The target is a virion structural protein, or possibly one domain of it.

Target sequence: MKMGYGYEYPAAIIITDTSAHTGRFGKVHCLTDAEATFVAENITENGSATINGITMKASSEVCGVITSITLASGQVIAYFL

Starting nanobody, numbered sequentially rather than by an antibody scheme: QVQLVETGGGLVQAGGSLRLSCAASGRDFKFYTMAWFRQAPGTEREFVALIDIFDGIRYADSVKGRFVISRDNDKNMAYLQMNSLKSEDTAIYYCGAGQLYRRDGSRSESEYKYWGQGTQVTVSS

Modelled complex:
């Protein structure tokens, strides 16, 4: 996947609950302040692809190859690759 | 869970106007794409209009310039102002809510998870 200026995401899911949402996402945009756990490809710190408990401000974005999102709080929009 | 209730349908003469309302209950209304679809007898539901969570608006070509969709997130309401009504506009009108976002608009009924029971609009000549 390429990242950079002009990258386009034609579709997304809006996540408002606390269930795990699996898929293949390239960008997560916070609609409100949010706390989330992510699973992402190509992360090998301590052998874990899981990124626990990240606190994010409204309007912040996380880019990468994200395969699972679970919110503890807040609402986000997650764009499909 | 979101529950949707449409009101405002009825009988109107061609050239007239109606305003449909969709009252939503349940979870945060402002995070749903809201849409109106309609269904005449013997047909599938047809897309009419949508308003997404960023206030992006799309219309079916058949209603552009005559219908206006809007929403009021403080009141959990979506609206369809229907002007210059034609006999072809006769249908049951349904309000839909969904969490799928598409940049070109979510025009398929399968992209909406929650639906109201519908309100009849009848346009007489």
């Amino acid at each position: 996947m390429k990242m950079g200026y002009g990258y386009e995401y034609p579709a997304a899911i809006i996540i408002t609950d606390t269930s795990a949402h699996t898929g293949r996402f390239g960008k997560v945009h916070c609609l409100t302040d949010a706390e989330a756990t992510f699973v992402a490809e190509n992360i090998t710190e301590n052998g874990s692809a899981t990124i626990n408990g990240i606190t994010m401000k409204a309007s912040s974005e996380v880019c990468g190859v994200i395969t699972s999102i679970t919110l503890a709080s807040g609402q986000v929009i997650a764009y499909f690759l | 869970q979101v529950q949707l209730v449409e009101t405002g349908g009825g009988l109107v003469q061609a050239g007239g106007s109606l305003r449909l309302s969709c009252a939503a209950s349940g979870r945060d209304f402002k995070f749903y794409t809201m849409a109106w679809f309609r269904q005449a007898p013997g047909t599938e539901r047809e897309f009419v209009a949508l308003i997404d969570i960023f206030d992006g608006i799309r219309y079916a070509d058949s209603v552009k310039g005559r219908f206006v969709i809007s929403r009021d997130n403080d009141k959990n309401m979506a609206y369809l102002q229907m002007n210059s009504l034609k006999s072809e506009d006769t249908a049951i009108y349904y309000c839909g809510a969904g969490q799928l976002y598409r940049r070109d608009g979510s025009r398929s009924e399968s992209e909406y998870k929650y639906w109201g029971q519908g309100t009849q609009v009848t346009v007489s000549s």

All structures and effects described here are computed predictions, not measurements.

## Design 1

Carrying Phe54Tyr/Gln99Ser/Tyr101Ile, the binder is predicted to bind less well than the starting design, which remains the running best. Originally, Phe54 in CDR2 rests against target Leu31 and Ile77. In CDR3, Gln99 hydrogen-bonds to target Thr16 and pairs backbones with Ile14, while Tyr101 pairs backbones with target Ala12 and also contacts Ile77 and Tyr79. The variant cannot be placed reliably. Serine may be too short to reach target Thr16, but any of the mutations could be responsible.

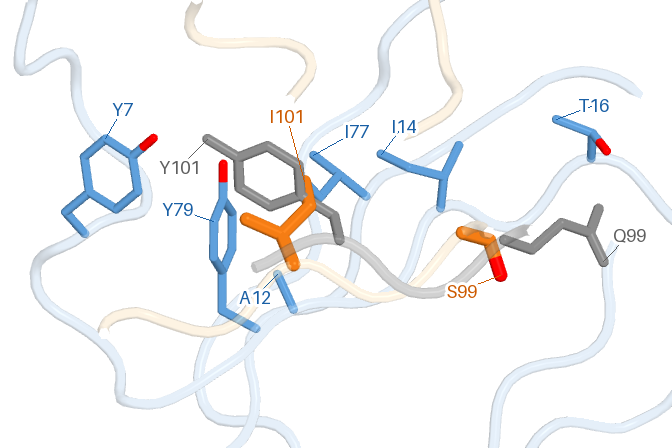
Tyr101Ile and Gln99Ser near target Ala12, Ile14, Thr16, Ile77 and Tyr79, with old side chains gray, new ones orange and target residues blue. In every panel, a dashed line is a polar contact in that particular model; the text goes by what most predictions agree on, which may be fewer bonds.

## Design 2

The model estimates that Phe31Trp/Leu100Ile/Arg102Lys leaves binding about the same, and the mutations are not kept. In CDR1, Trp31 preserves the phenylalanine's contacts with target Thr16, Leu31 and Gln75 and adds a hydrogen bond to Gln75. In CDR3, Ile100 settles against target Ile13 and Lys102 against target Ala11, where their predecessors only brushed the surface. These additions bring no evident net benefit.

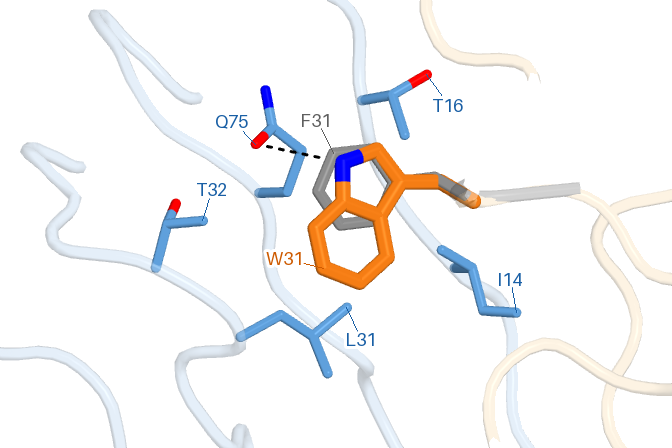
Phe31Trp beside target Thr16, Leu31 and Gln75.

## Design 3

After Phe54Met/Gln99Trp, predicted affinity is greatly reduced, and the pair is dropped. No dependable bound arrangement emerges. Methionine replaces the flat ring against target Leu31 and Ile77 with a flexible chain, while tryptophan puts a bulky ring where glutamine hydrogen-bonded to target Thr16. Either could disturb the fit.

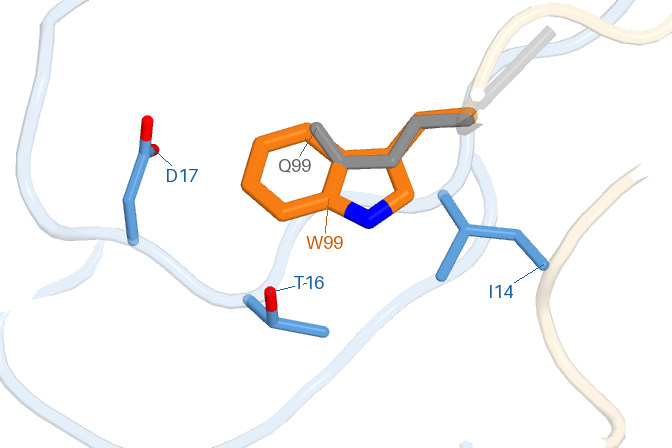
Gln99Trp near target Ile14, Thr16 and Asp17.

## Design 4

Tyr32Glu/Phe54Gly/Leu100Met amounts to a large downgrade in predicted binding and is set aside. The model again finds no convincing pose. Binder Tyr32 only grazed target Thr16, and binder Leu100 only grazed target Ala12 and Phe80. Glycine at 54, which removes the side chain covering target Leu31 and Ile77, is therefore the likeliest cause, although it is not tested alone.

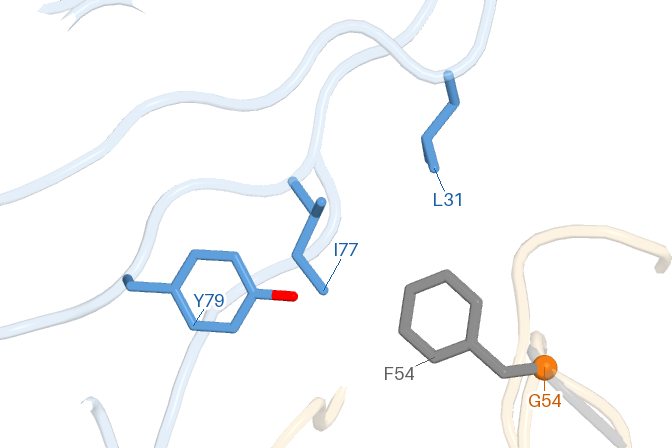
Phe54Gly, laid onto the earlier design's pose, near target Leu31, Ile77 and Tyr79.

## Design 5

When Asp28Leu/Tyr101Leu is introduced, predicted binding improves, and this design becomes the running best. In CDR1, Leu28 lies against target Gln75, which the aspartate scarcely reached. Leu101 retains the backbone hydrogen bond to target Ala12 but shifts its side-chain contacts from Ala12, Ile77 and Tyr79 to Tyr5 and Ile14. Binder Phe31 also gains target Thr32, while binder Arg103 loses its salt bridge to target Glu8. Better nonpolar fit may outweigh that loss, though the leucines' separate contributions are unresolved.

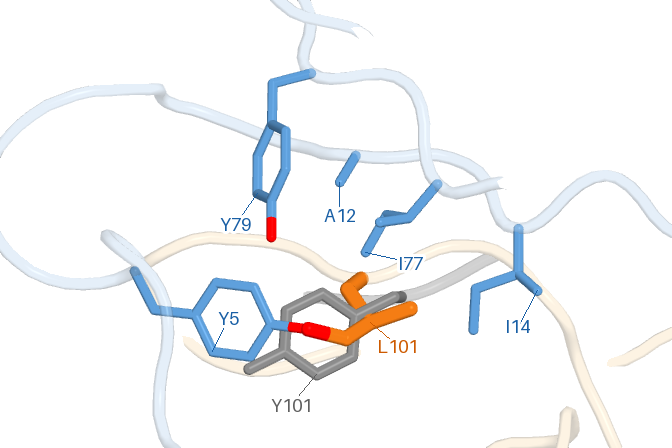
Tyr101Leu among target Tyr5, Ala12, Ile14, Ile77 and Tyr79.

## Design 6

Swapped into the running best, Ile57Thr/Gly98Thr/Arg107Pro strengthens predicted binding, and all three mutations are carried forward. None of these positions, 57 in CDR2 or 98 and 107 in CDR3, holds a lasting contact with the target before or after. Binder Leu28, Phe31 and Leu101 even loosen their contacts with target Gln75, Thr32 and Tyr5, respectively. The contacts thus do not explain the gain. Replacing glycine and introducing proline both restrict backbone motion, so a better-ordered CDR3 is one possibility.

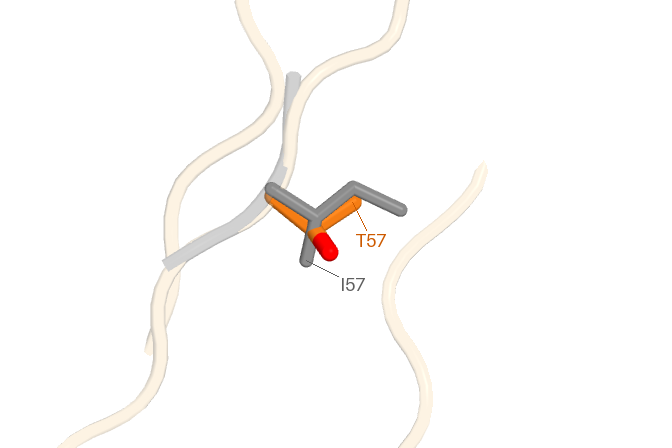
Ile57Thr, with no target residue close enough to be drawn.

## Design 7

With Leu28Ile/Phe54Gln/Arg102Asn, the binder is expected to bind far more weakly, so the running best stands. The variant has no trustworthy pose. In the running best, Phe54 sits against target Met3 and Ile77, whereas binder Leu28 and Arg102 touch the target only lightly. A polar amide is plausibly a poor substitute for a ring between those hydrophobic side chains.

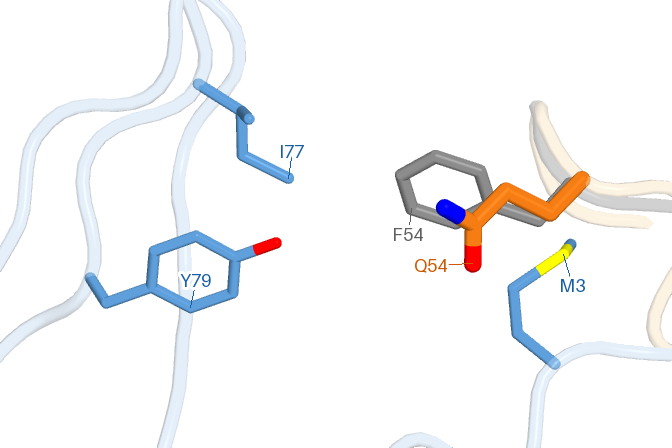
Phe54Gln, laid onto the earlier design's pose, near target Met3, Ile77 and Tyr79.

## Design 8

By the model's estimate, Leu100Ile/Ser108Pro makes little difference to binding, and it is not adopted. Binder Leu100 skims target Ala11, Ala12, Ile13 and Phe80, while isoleucine makes firmer contact with Ile13. Binder position 108 stays clear of the target as either serine or proline. Adding a proline to CDR3 is evidently not enough to ensure a gain.

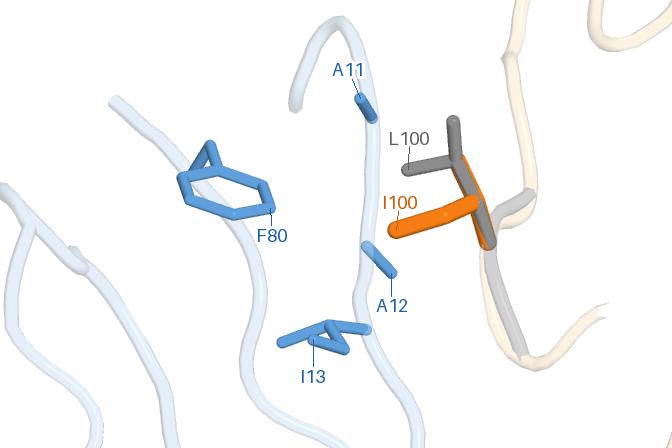
Leu100Ile beside target Ala11, Ala12, Ile13 and Phe80.

## Design 9

Following Asp55Asn/Leu100Ile/Ser106Pro, predicted affinity is essentially unchanged, as is the running best. Ile100 again meets target Ile13. Binder positions 55 and 106 form no persistent target contact in either design, which may be why losing a charge and adding a proline are tolerated.

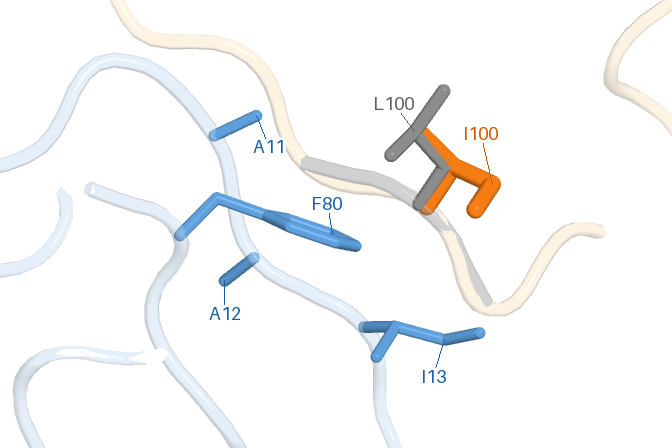
Leu100Ile against the target strand bearing Ala11, Ala12 and Ile13, with Phe80 nearby.

## Design 10

Ile53Arg/Phe54Ile is a severe setback for predicted binding and is discarded. The model cannot settle on a complex. Binder Ile53 normally contacts target Ile14 and Leu31, next to Phe54 on target Met3 and Ile77. Arginine brings a charge to this nonpolar patch, and isoleucine lacks the ring's reach, so both mutations may undermine CDR2's hold.

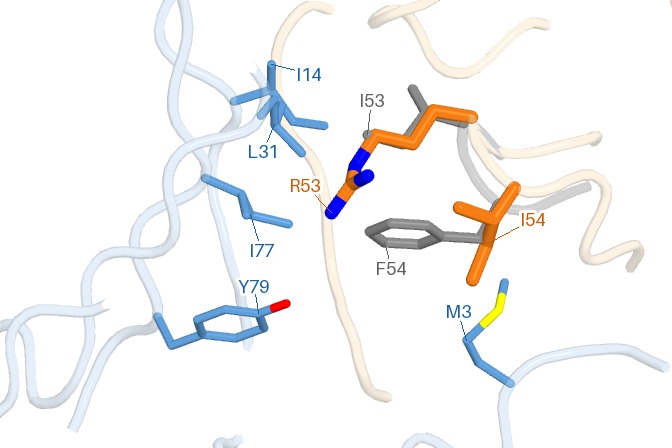
Ile53Arg and Phe54Ile, laid onto the earlier design's pose, near target Met3, Ile14, Leu31 and Ile77.

## Design 11

When Leu28Asp/Leu101Tyr restores two starting residues, predicted binding weakens sharply, and the leucines stay. Leu28 lay lightly against target Thr16 and Gln75, and Leu101 contacted target Ile14 while pairing backbones with Ala12. The variant yields no credible pose, although the starting design accommodated both aspartate and tyrosine. This supports the value of the leucine pair and suggests that its effect depends on the surrounding sequence.

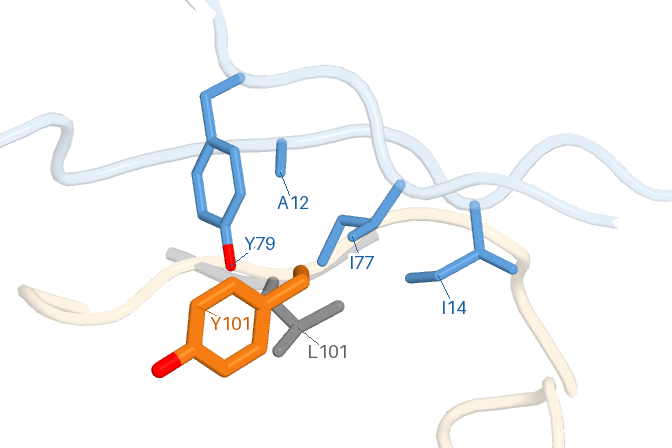
Leu101Tyr near target Ala12, Ile14, Ile77 and Tyr79.

## Design 12

Placed in the running best, Leu28Asp/Leu100Ile impairs predicted binding and is not retained. Asp28 grazes target Thr16 and Gln75 just as leucine did, Ile100 meets target Ile13, and binder Phe54 regains target Leu31. These contacts do not account for the decline. Because Leu100Ile appears in several neutral designs, the aspartate is the probable cause, perhaps because a charge is unwelcome at this edge of the interface.

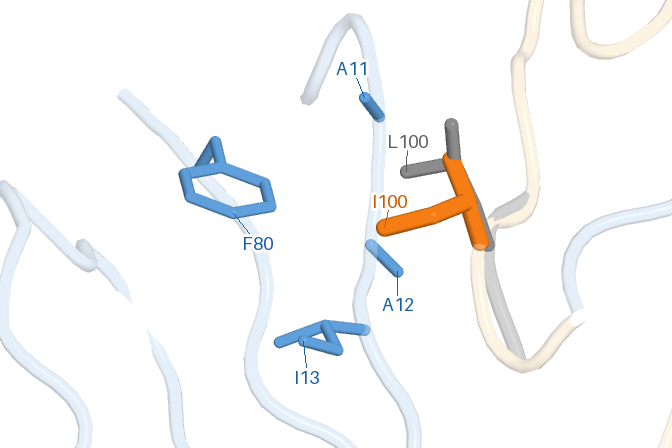
Leu100Ile near target Ala11, Ala12, Ile13 and Phe80.

## Design 13

Bearing Arg58Lys/Leu100Tyr/Arg103Leu, the binder is much weaker in predicted binding, and the running best is kept. In CDR2, Lys58 loses the arginine's glancing contact with target Tyr7. Tyr100 engages target Ile13 and Phe80. Leu103 keeps the side-chain contact and backbone hydrogen bond with target Pro10 but exchanges Tyr7 for Tyr79. Meanwhile, binder Gln99 gains a hydrogen bond to the backbone of target Ile14, and binder Leu101 loses hold of that residue. The lost contacts with target Tyr7 and Ile14 may matter more than those gained.

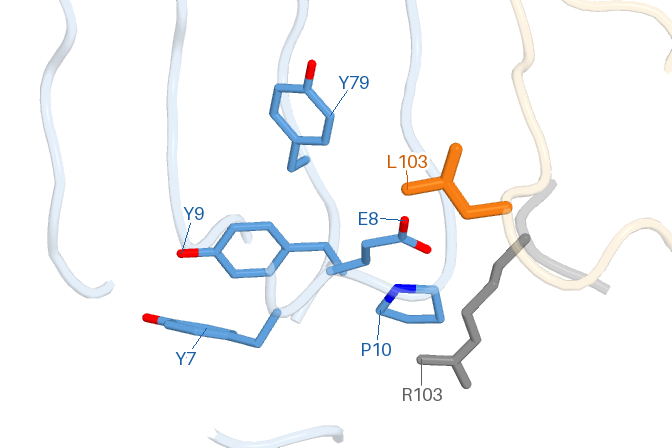
Arg103Leu near target Tyr7, Pro10 and Tyr79.

## Design 14

The model suggests that Leu100Ile/Ser106Pro/Glu111Asp has no appreciable effect on binding, and the set is left behind. Ile100 contacts target Ile13 as before, while binder positions 106 and 111 remain off the interface. Binder Phe54 picks up target Leu31 and binder Leu101 picks up target Ile77, again showing that added contacts need not improve the prediction.

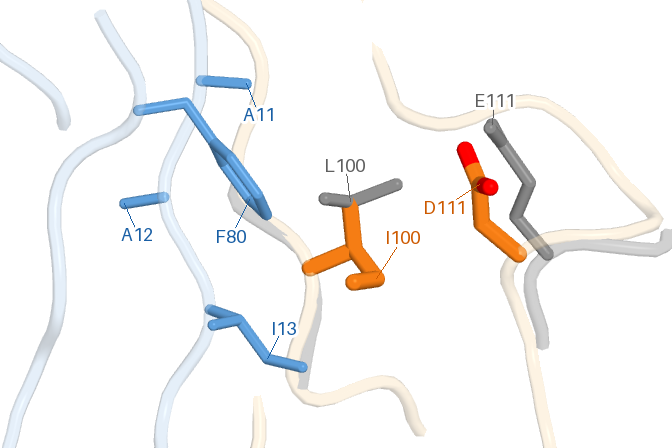
Leu100Ile and Glu111Asp, shown with target Ala11, Ala12, Ile13 and Phe80.

## Design 15

After Leu28Phe/Phe54Val, computed affinity falls steeply, and neither mutation is kept. Phe28 presses more firmly on target Thr16 and Gln75, and binder Phe31 gains target Ile14. However, Val54 no longer holds target Met3 or Ile77, and neighbouring binder Ile53 loses target Leu31. Valine appears too short to anchor CDR2, and closer contact through CDR1 does not compensate.

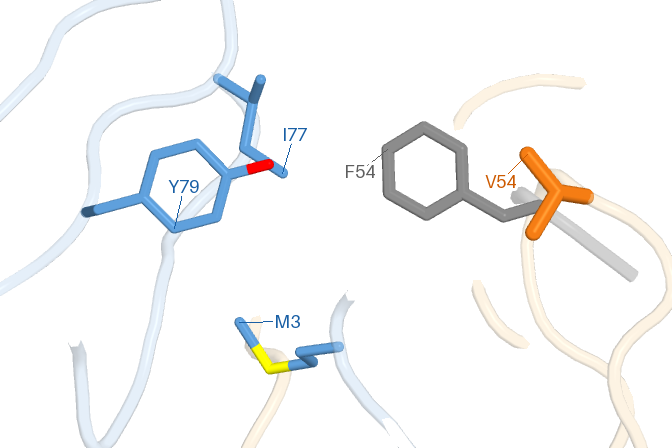
Phe54Val near target Met3, Ile77 and Tyr79.

## Design 16

Arg58Leu/Leu101Trp/Arg103Trp represents a major downgrade in modelled binding and is rejected. Trp101 keeps the backbone bond to target Ala12 but leaves Ile14 for Pro10, Ala11, Ala12 and Tyr79. Trp103 holds target Pro10, but both it and Leu58 lose touch with target Tyr7. Binder Leu100 gains target Ile13, and binder Gln99 adds a hydrogen bond to target Ile14's backbone. The losses echo design 13, suggesting that backbone pairing alone is insufficient without suitable side chains.

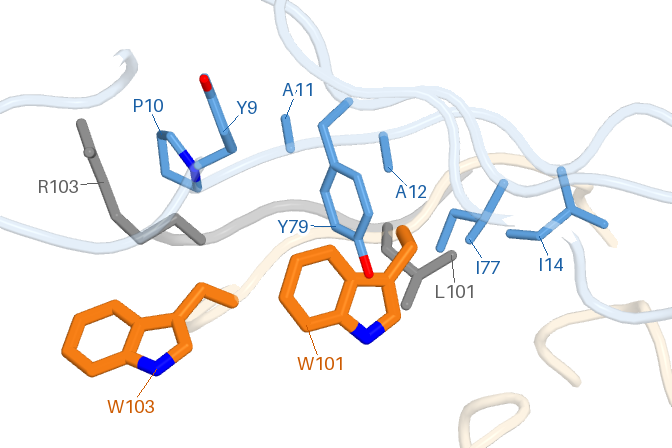
Leu101Trp and Arg103Trp near target Pro10, Ala11, Ala12, Ile14 and Tyr79.

## Design 17

When Phe31Tyr/Phe54Tyr/Leu101Phe enters the running best, predicted binding drops substantially, so the mutations are not carried forward. Tyr31 keeps its predecessor's contacts, adds target Ile14 and hydrogen-bonds to target Gln75. Tyr54 retains target Met3 but loses Ile77. Phe101 remains paired with target Ala12 yet turns from Ile14 to Met3, which binder Ile53 now also touches. This shift toward target Met3 may leave the hydrophobic strand surface less well covered.

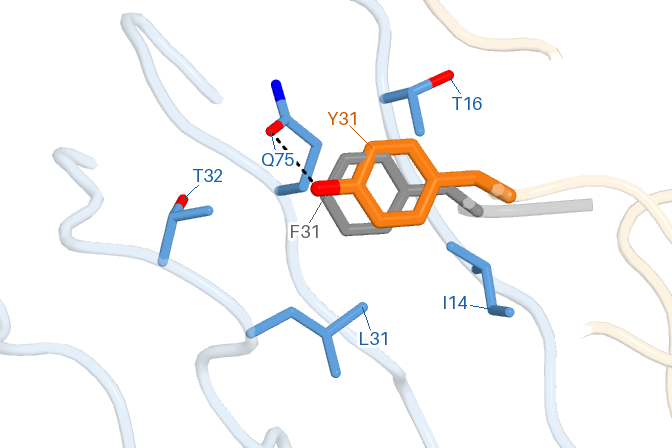
Phe31Tyr beside target Ile14, Thr16, Leu31 and Gln75.

## Design 18

Substituted into the running best, Gly56Lys/Leu101Phe/Arg102Tyr greatly diminishes predicted binding and is not adopted. No reliable complex is obtained. Binder Gly56 had no regular target contact, and Arg102 only skirted target Tyr7, Pro10 and Ala11. Another aromatic residue at 101 may disrupt the fit against target Ile14, though losing a flexible glycine in CDR2 or adding a ring at 102 could also contribute.

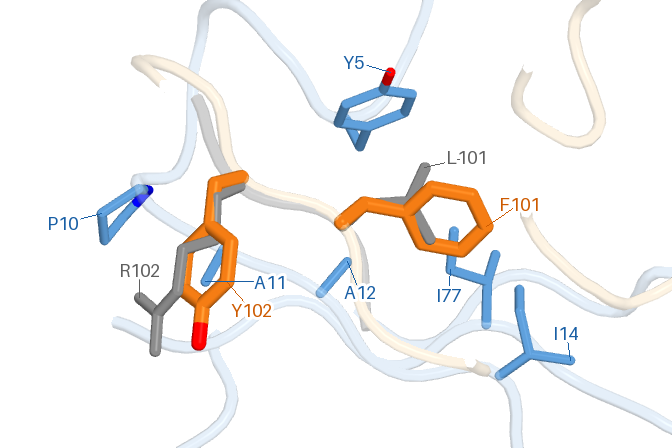
Leu101Phe and Arg102Tyr near target Pro10, Ala11, Ala12 and Ile14.

## The resulting binder

The best design overall is design 6, which carries Asp28Leu/Ile57Thr/Gly98Thr/Tyr101Leu/Arg107Pro. It is predicted to bind far better than the starting nanobody, with moderate confidence in the modelled interface.

Final sequence: QVQLVETGGGLVQAGGSLRLSCAASGRLFKFYTMAWFRQAPGTEREFVALIDIFDGTRYADSVKGRFVISRDNDKNMAYLQMNSLKSEDTAIYYCGATQLLRRDGSPSESEYKYWGQGTQVTVSS

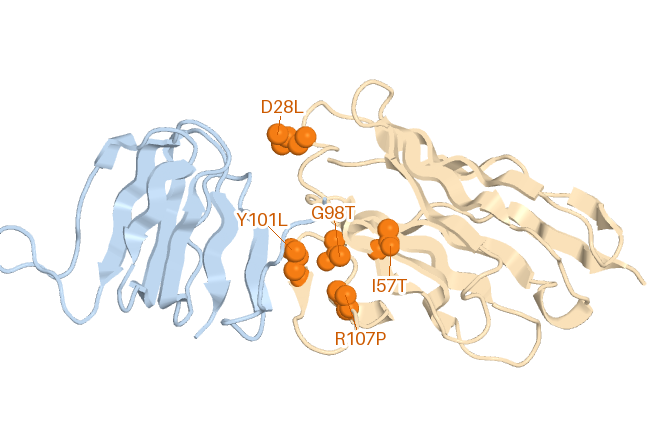
The whole final complex, with the target pale blue, the binder pale orange and side chains that differ from the start as orange spheres.

## What the target wants

The predictions favor a CDR3 that pairs backbones with the target, through binder Gln99 to Ile14, Leu101 to Ala12 and Arg103 to Pro10. The preferred side chains are a polar one at 99 that reaches target Thr16, a leucine at 101 against target Ile14, and a long arginine at 103 alongside target Tyr7 and Pro10. Hydrophobic binder residues complete the interface: Phe31 on target Thr16, Leu31 and Gln75, Ile53 on target Ile14 and Leu31, and Phe54 on target Met3 and Ile77. Leucine is favored over aspartate at binder position 28, and Thr57, Thr98 and Pro107 help as a group without steady target contact.

The predictions most consistently disfavor replacing binder Phe54, since every design that does so fares worse, although each also carries other mutations. With the same caveat, they argue against aromatic residues at 101, a charge at 53, and changes to Gln99 or Arg103. Leucine and isoleucine appear interchangeable at 100, and extra contacts at the margins do not seem to compensate for a disturbed hydrophobic centre.